Q: The target is a response regulator from Fulvivirga: MTLDVIDKKSLKVVLIDDDDISSFIYRKIIEKSGVRSDHVKTFLKGEDGLNYLSNILSDTEEFPDLILLDINMPVMDGWGFLEAYGEKIWPNLEKRVVLCMLSSSVYQEDIKRAYSFTHVNDYVSKPLTTNTLEKLLAKHFGD

The starting nanobody, numbered sequentially, is: EVQLVESGGGLVQAGGSLRLSCVASGISSISFNMAWYRQPPGNERDWVATIVDDLTLYADSVKGRFTVSRDNAKNTLYLQMNSLEPEDTATYYCWDKFRRIWGQGTLVTVSS

Folding the sequences together gives this model.
Amino acid sequence: MTLDVIDKKSLKVVLIDDDDISSFIYRKIIEKSGVRSDHVKTFLKGEDGLNYLSNILSDTEEFPDLILLDINMPVMDGWGFLEAYGEKIWPNLEKRVVLCMLSSSVYQEDIKRAYSFTHVNDYVSKPLTTNTLEKLLAKHFGD
Amino acid sequence: EVQLVESGGGLVQAGGSLRLSCVASGISSISFNMAWYRQPPGNERDWVATIVDDLTLYADSVKGRFTVSRDNAKNTLYLQMNSLEPEDTATYYCWDKFRRIWGQGTLVTVSS
């Protein structure tokens, strides 16, 4: 495990958020921070994100270092995603993956619920901003 | 090799208190994001408490009775357990979310 120096060009990021406008804006913020555009993958549906991650589970180089997961999504919400991820993907992970919840809610029950999962590493209020993203990256991938 | 070692478990009467310790070795400091879980006999591991930076969070079943804390100088995570009840009987594990490692567990038995 290495945490001391961040190489943003090597980071792979998956964003799962059902809002087209938010997804577009957040992708631009992620790219502006130094992450390569071909290293950012976005999904508007939780099940699509989950299927993608399942399909690349054995490819450590392709698997994301950071997953940004919106809580409020139709059909498979972020909670459903967390349960399925924990069952199907998490036990077989071969690299360190930071999973960060994104939420418009400052509601304590949501924060508490998120942190009850072994595989949730952070919880960030929407909107994701350049400043918030830089702090998140420094916290988990910097020194 | 990084290891987490829990201690402080034992037999205690209902209403009593125990303080669990989780000592990290092989690293200079414990992670900023740590948690306590417990596994009652014959059951799955249940979340007890999380500490992330200065934020502490507790399962409803232990809120007000348990306190999680850390001492960075000693590379130690603590769980202070007060007003213990028989349903608190379990093996308690510390969890390092950053490094994805579990401790070995320490057994707490609360007798009526």

A: Every structure and every effect on binding here is a computational prediction, not a measurement.

Q: The first mutant is V52D. Val52, in the binder's CDR2, rests against the target's Tyr115. What happens?

A: It is expected to be a much stronger binder and becomes the incumbent. Asp52 keeps that contact, hydrogen-bonds to Tyr115 and forms a salt bridge with target Lys139. These polar partners probably outweigh repulsion from the target's nearby Asp122.

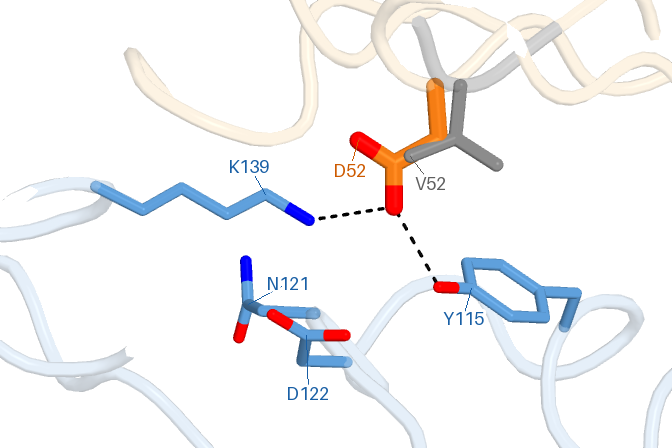
V52D beside Tyr115, Asn121, Asp122 and Lys139, with the old side chain gray, the new one orange and target residues blue. Here and below, any dashes link polar atoms that lie close in one sampled model; the text follows the consensus of the predictions, so the two can differ.

Q: In CDR1, Asn33 hydrogen-bonds to the backbone of target Asn121. What does N33H do?

A: The prediction is a much weaker binder. His33 lies against target Lys139, which binder Phe32 stops touching. The ring seems to give up the hydrogen bond and displace a neighbor.

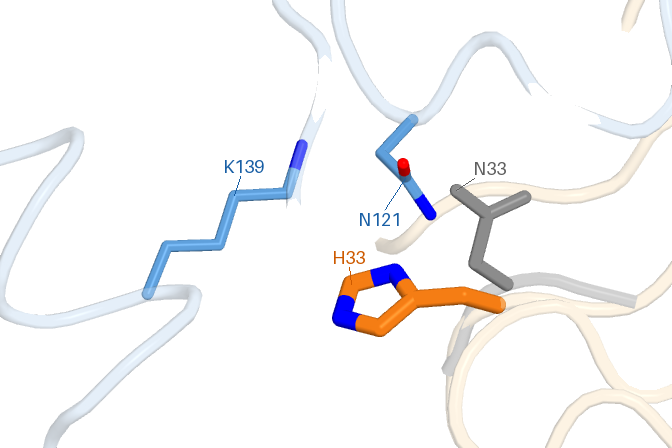
N33H with target Asn121 and Lys139.

Q: And L55Y, where CDR2's Leu55 leans on target Tyr115?

A: Expect a much weaker binder. Tyr55 touches and hydrogen-bonds to Tyr115, but binder Asp52 and Lys97 lose their bonds to that residue. The new bond may come at the expense of better ones.

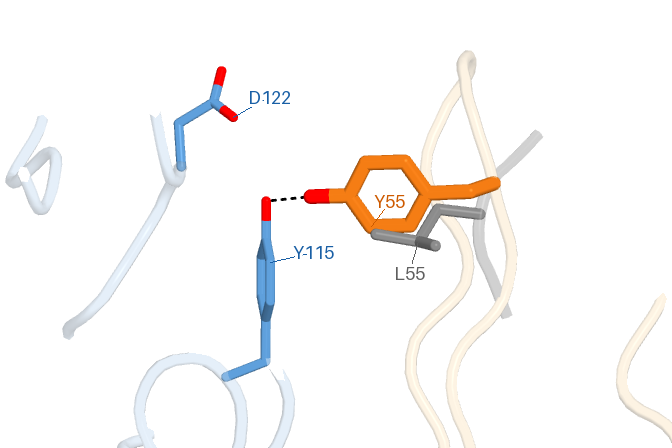
L55Y with target Tyr115 and Asp122.

Q: What if Asn33, with its bond to the target's Asn121 backbone, undergoes N33I?

A: This mutant is expected to be a stronger binder and replaces the incumbent. Ile33 nestles against target Tyr115 and Asn121, while binder Thr50 gains a bond to the Tyr115 backbone. A snug hydrophobic fit apparently outweighs the original hydrogen bond.

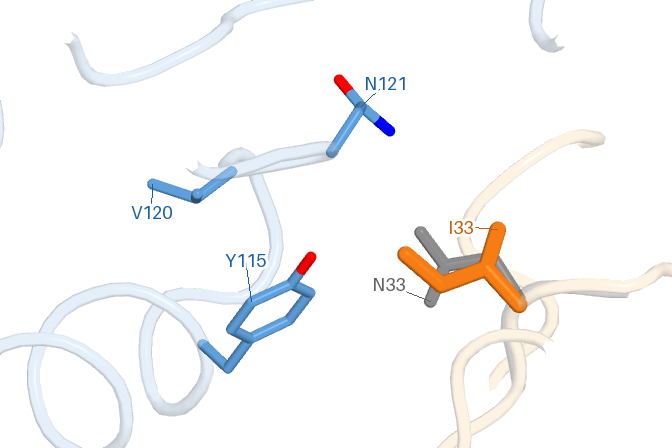
N33I with target Tyr115, Val120 and Asn121.

Q: I33A shortens that side chain lying against Tyr115 and Asn121. How does it fare?

A: A much weaker binder is predicted. Ala33 makes no lasting contact, and binder Thr50 and Lys97 lose their bonds to the target's Tyr115 backbone. Isoleucine's bulk probably steadies this patch.

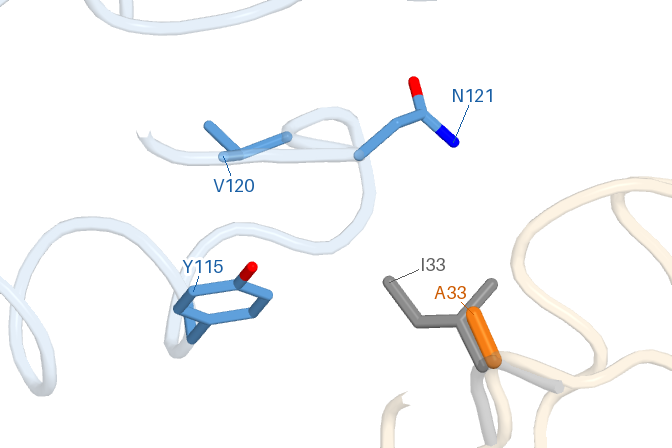
I33A with target Tyr115, Val120 and Asn121.

Q: CDR2's Tyr58 only grazes target Lys112. What about Y58R?

A: Predicted binding is about the same, so the incumbent stays. Arg58 also just brushes Lys112, suggesting that this side chain is peripheral.

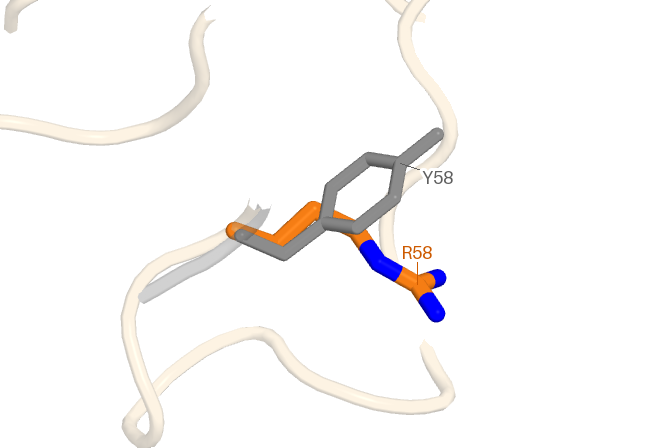
Y58R, with no target residue close enough to draw.

Q: Next is D52L/L55M. Both original residues contact target Tyr115, and Asp52 also pairs with Lys139.

A: The pair is expected to make a much weaker binder, and the complex cannot be modelled reliably. Losing the aspartate's polar bonds is a plausible cause, but the two changes cannot be separated.

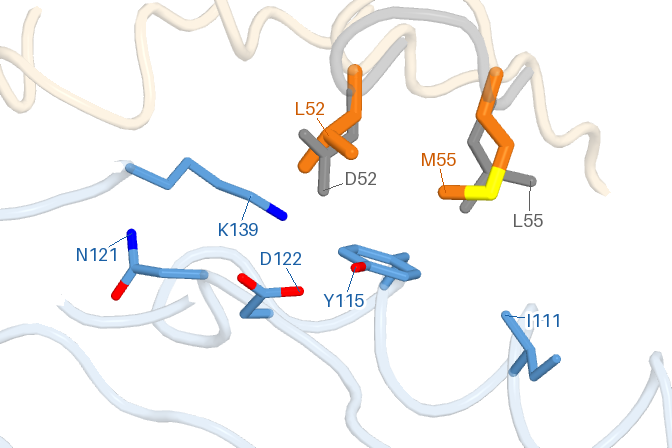
D52L/L55M with target Ile111, Tyr115, Asn121, Asp122 and Lys139.

Q: I33F puts a ring where Ile33 meets target Tyr115 and Asn121. What follows?

A: Much weaker binding is expected. Phe33 turns to target Lys139 and His140, and binder Phe32 loses both. As with histidine, a ring seems not to fit where isoleucine does.

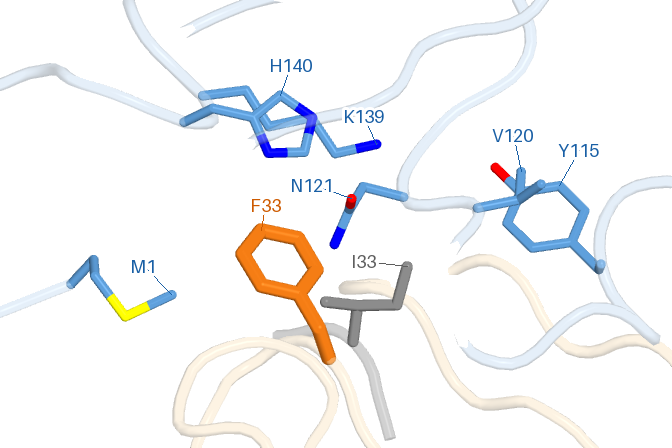
I33F with target Met1, Tyr115, Val120, Asn121, Lys139 and His140.

Q: Does Y58Q matter, given Tyr58's glancing contact with target Lys112?

A: It is expected to bind about as well as the incumbent, which remains. Gln58 is just as marginal, probably too far out to contribute.

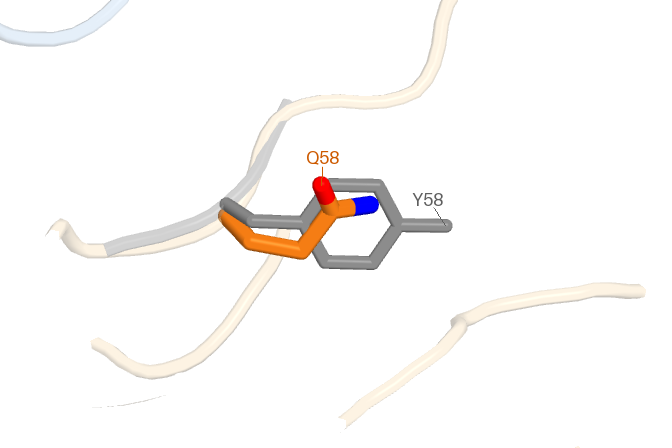
Y58Q, with no target residue near enough to show.

Q: L55F/Y58V changes both the leucine against target Tyr115 and the tyrosine skimming Lys112. With what result?

A: Neither a stronger nor a weaker binder is expected, and neither change is kept. Phe55 still meets Tyr115, and Val58's backbone bonds to Lys112. Binder Trp47 gains contact with Tyr115 while Ile33 and Thr50 lose it, so gains and losses may cancel.

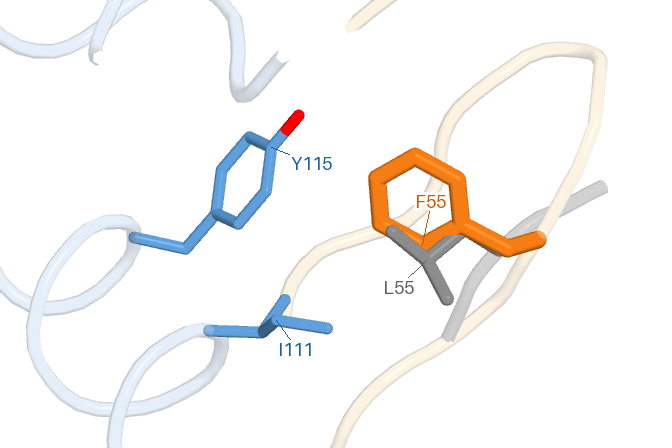
L55F with target Ile111 and Tyr115.

Q: In T56I/F98R, CDR2's Thr56 has no regular partner, and CDR3's Phe98 lies against target Arg96. What is predicted?

A: A stronger binder, and both changes join the incumbent. Ile56 has no regular partner either. Arg98 stays against Arg96 despite their like charges, bonds to it through its own backbone, and reaches the backbone of target His140. Binder Tyr58's backbone also bonds to Lys112. The new bonds may explain the gain, though neither change is tested alone.

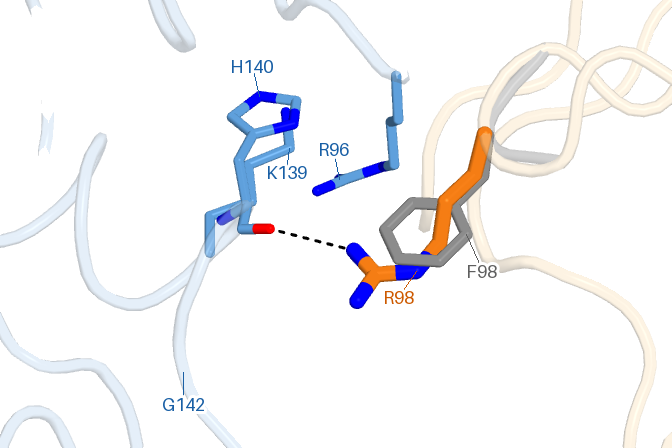
F98R with target Arg96, Lys139, His140 and Gly142.

Q: What of D53E/Y58W in CDR2? Asp53 hardly reaches target Lys139, and Tyr58 has that backbone bond to Lys112.

A: Expected binding is essentially unchanged, so the incumbent holds. Glu53 only brushes Lys139, and Trp58 merely skims Lys112, without the bond. That bond appears dispensable.

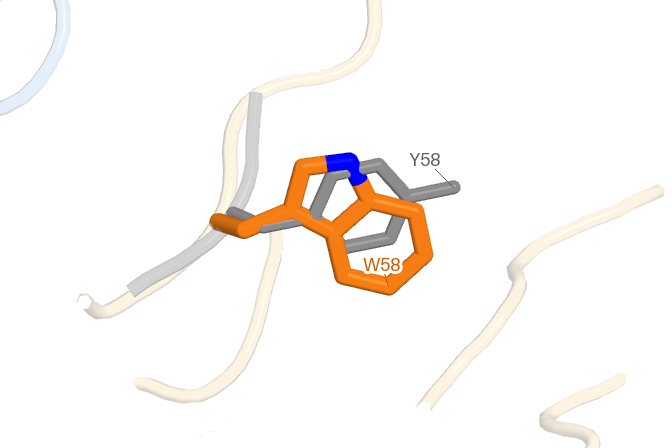
Y58W, with no target residue within drawing range.

Q: CDR1's Phe32 rests on target Lys139 and His140. How does F32E do?

A: It is expected to be a weaker binder. Glu32 finds no stable partner, even with a lysine nearby. The ring's broad surface probably serves better here than a charge.

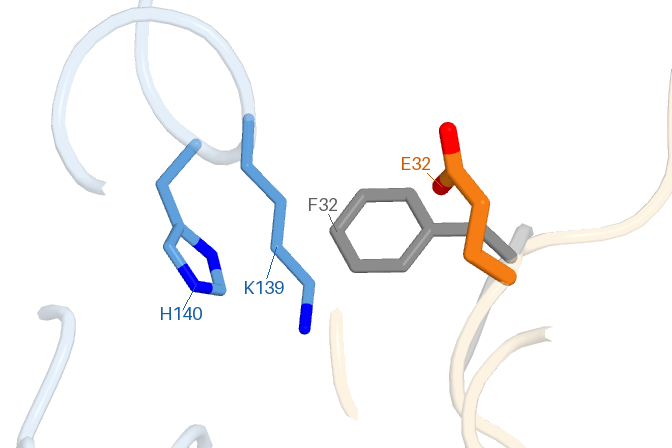
F32E with target Lys139 and His140.

Q: And L57F, where CDR2's Leu57 covers target Ile111, Lys112 and Tyr115?

A: The prediction shows little difference, and leucine stays. Phe57 covers the same residues, while binder Trp47 replaces Leu55 against Tyr115. This helix face seems to accept either hydrophobic shape.

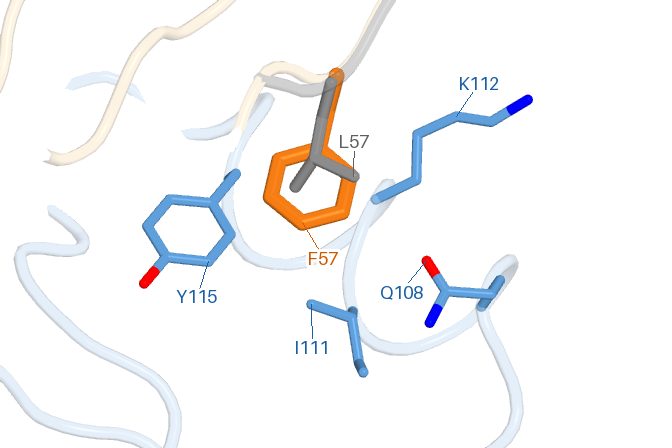
L57F with target Gln108, Ile111, Lys112 and Tyr115.

Q: CDR3's Lys97 hydrogen-bonds to the backbones of target Tyr115, Phe117 and Val120, and its own backbone bonds to Asn121. What does K97L do?

A: It is expected to be a far weaker binder, with no dependable model of the complex. Lysine's amino group probably anchors backbone carbonyls where a target helix ends, which leucine cannot do.

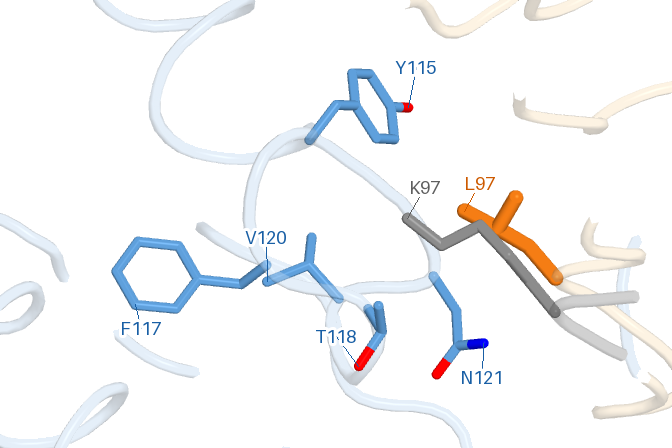
K97L with target Tyr115, Phe117, Thr118, Val120 and Asn121.

Q: Now L55R/R100L. Leu55 touches target Tyr115, while CDR3's Arg100 lies against Trp90 and Leu93 and bonds to the Leu93 and Lys95 backbones.

A: A much weaker binder is expected. Arg55 shifts to target Ile111, and Leu100 touches Trp90 and Arg96 without the backbone bonds. Binder Asp52 also loses its salt bridge. Either change could be responsible.

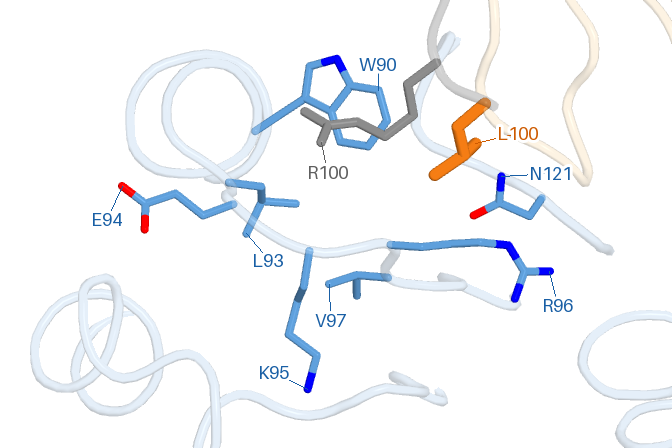
R100L with target Trp90, Leu93, Glu94, Lys95, Arg96, Val97 and Asn121.

Q: What about K97Y, at the lysine bonded to the target's Tyr115, Phe117 and Val120 backbones?

A: This too is predicted to bind far more weakly. Tyr97 keeps the bonds to Tyr115 and Asn121 and touches Thr118, but loses Phe117 and Val120. A hydroxyl apparently cannot replace a charged amino group that serves several carbonyls at once.

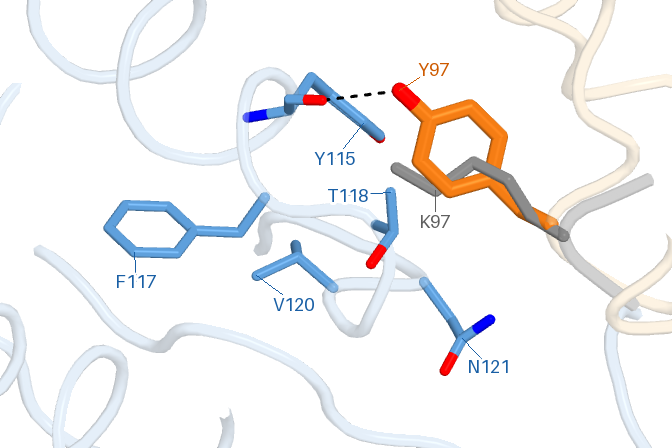
K97Y with target Tyr115, Phe117, Thr118, Val120 and Asn121.

Q: Which design comes out best?

A: The one carrying N33I/V52D/T56I/F98R, with a confidently modelled interface. It is expected to be a much stronger binder than the start.

Its sequence is: EVQLVESGGGLVQAGGSLRLSCVASGISSISFIMAWYRQPPGNERDWVATIDDDLILYADSVKGRFTVSRDNAKNTLYLQMNSLEPEDTATYYCWDKRRRIWGQGTLVTVSS

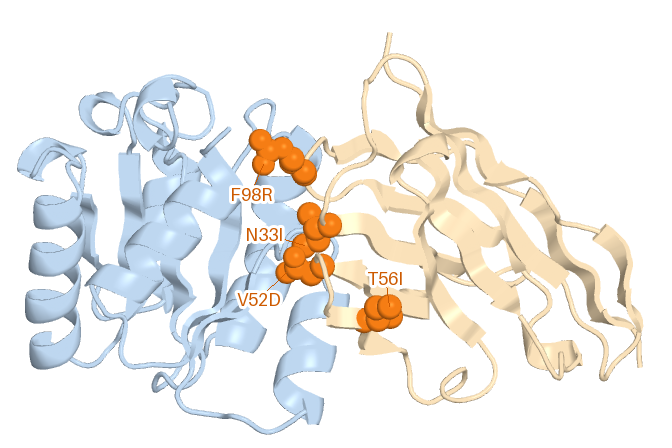
The final complex, with the target pale blue, the binder pale orange and the side chains that differ from the start as orange spheres.

Q: What does this target want from a binder?

A: The predictions favor surrounding the target's Tyr115 with hydrophobic side chains while satisfying nearby polar groups. On the binder, that means isoleucine at 33, leucine at 55, leucine or phenylalanine at 57, and aspartate at 52 to link Tyr115 and Lys139. They favor lysine at 97 for the target's backbone carbonyls, and phenylalanine at 32 against Lys139 and His140.

Arginines at 98 and 100 also reach the target's backbone, though their evidence comes only from paired changes. Binder Tyr37, Trp95 and Trp102 meet target Thr118, and Trp47 and Asp60 meet Lys112, but these are never varied. Position 58 tolerates very different side chains.

The predictions argue against rings or alanine at 33, glutamate at 32, tyrosine at 55, and leucine or tyrosine in place of Lys97.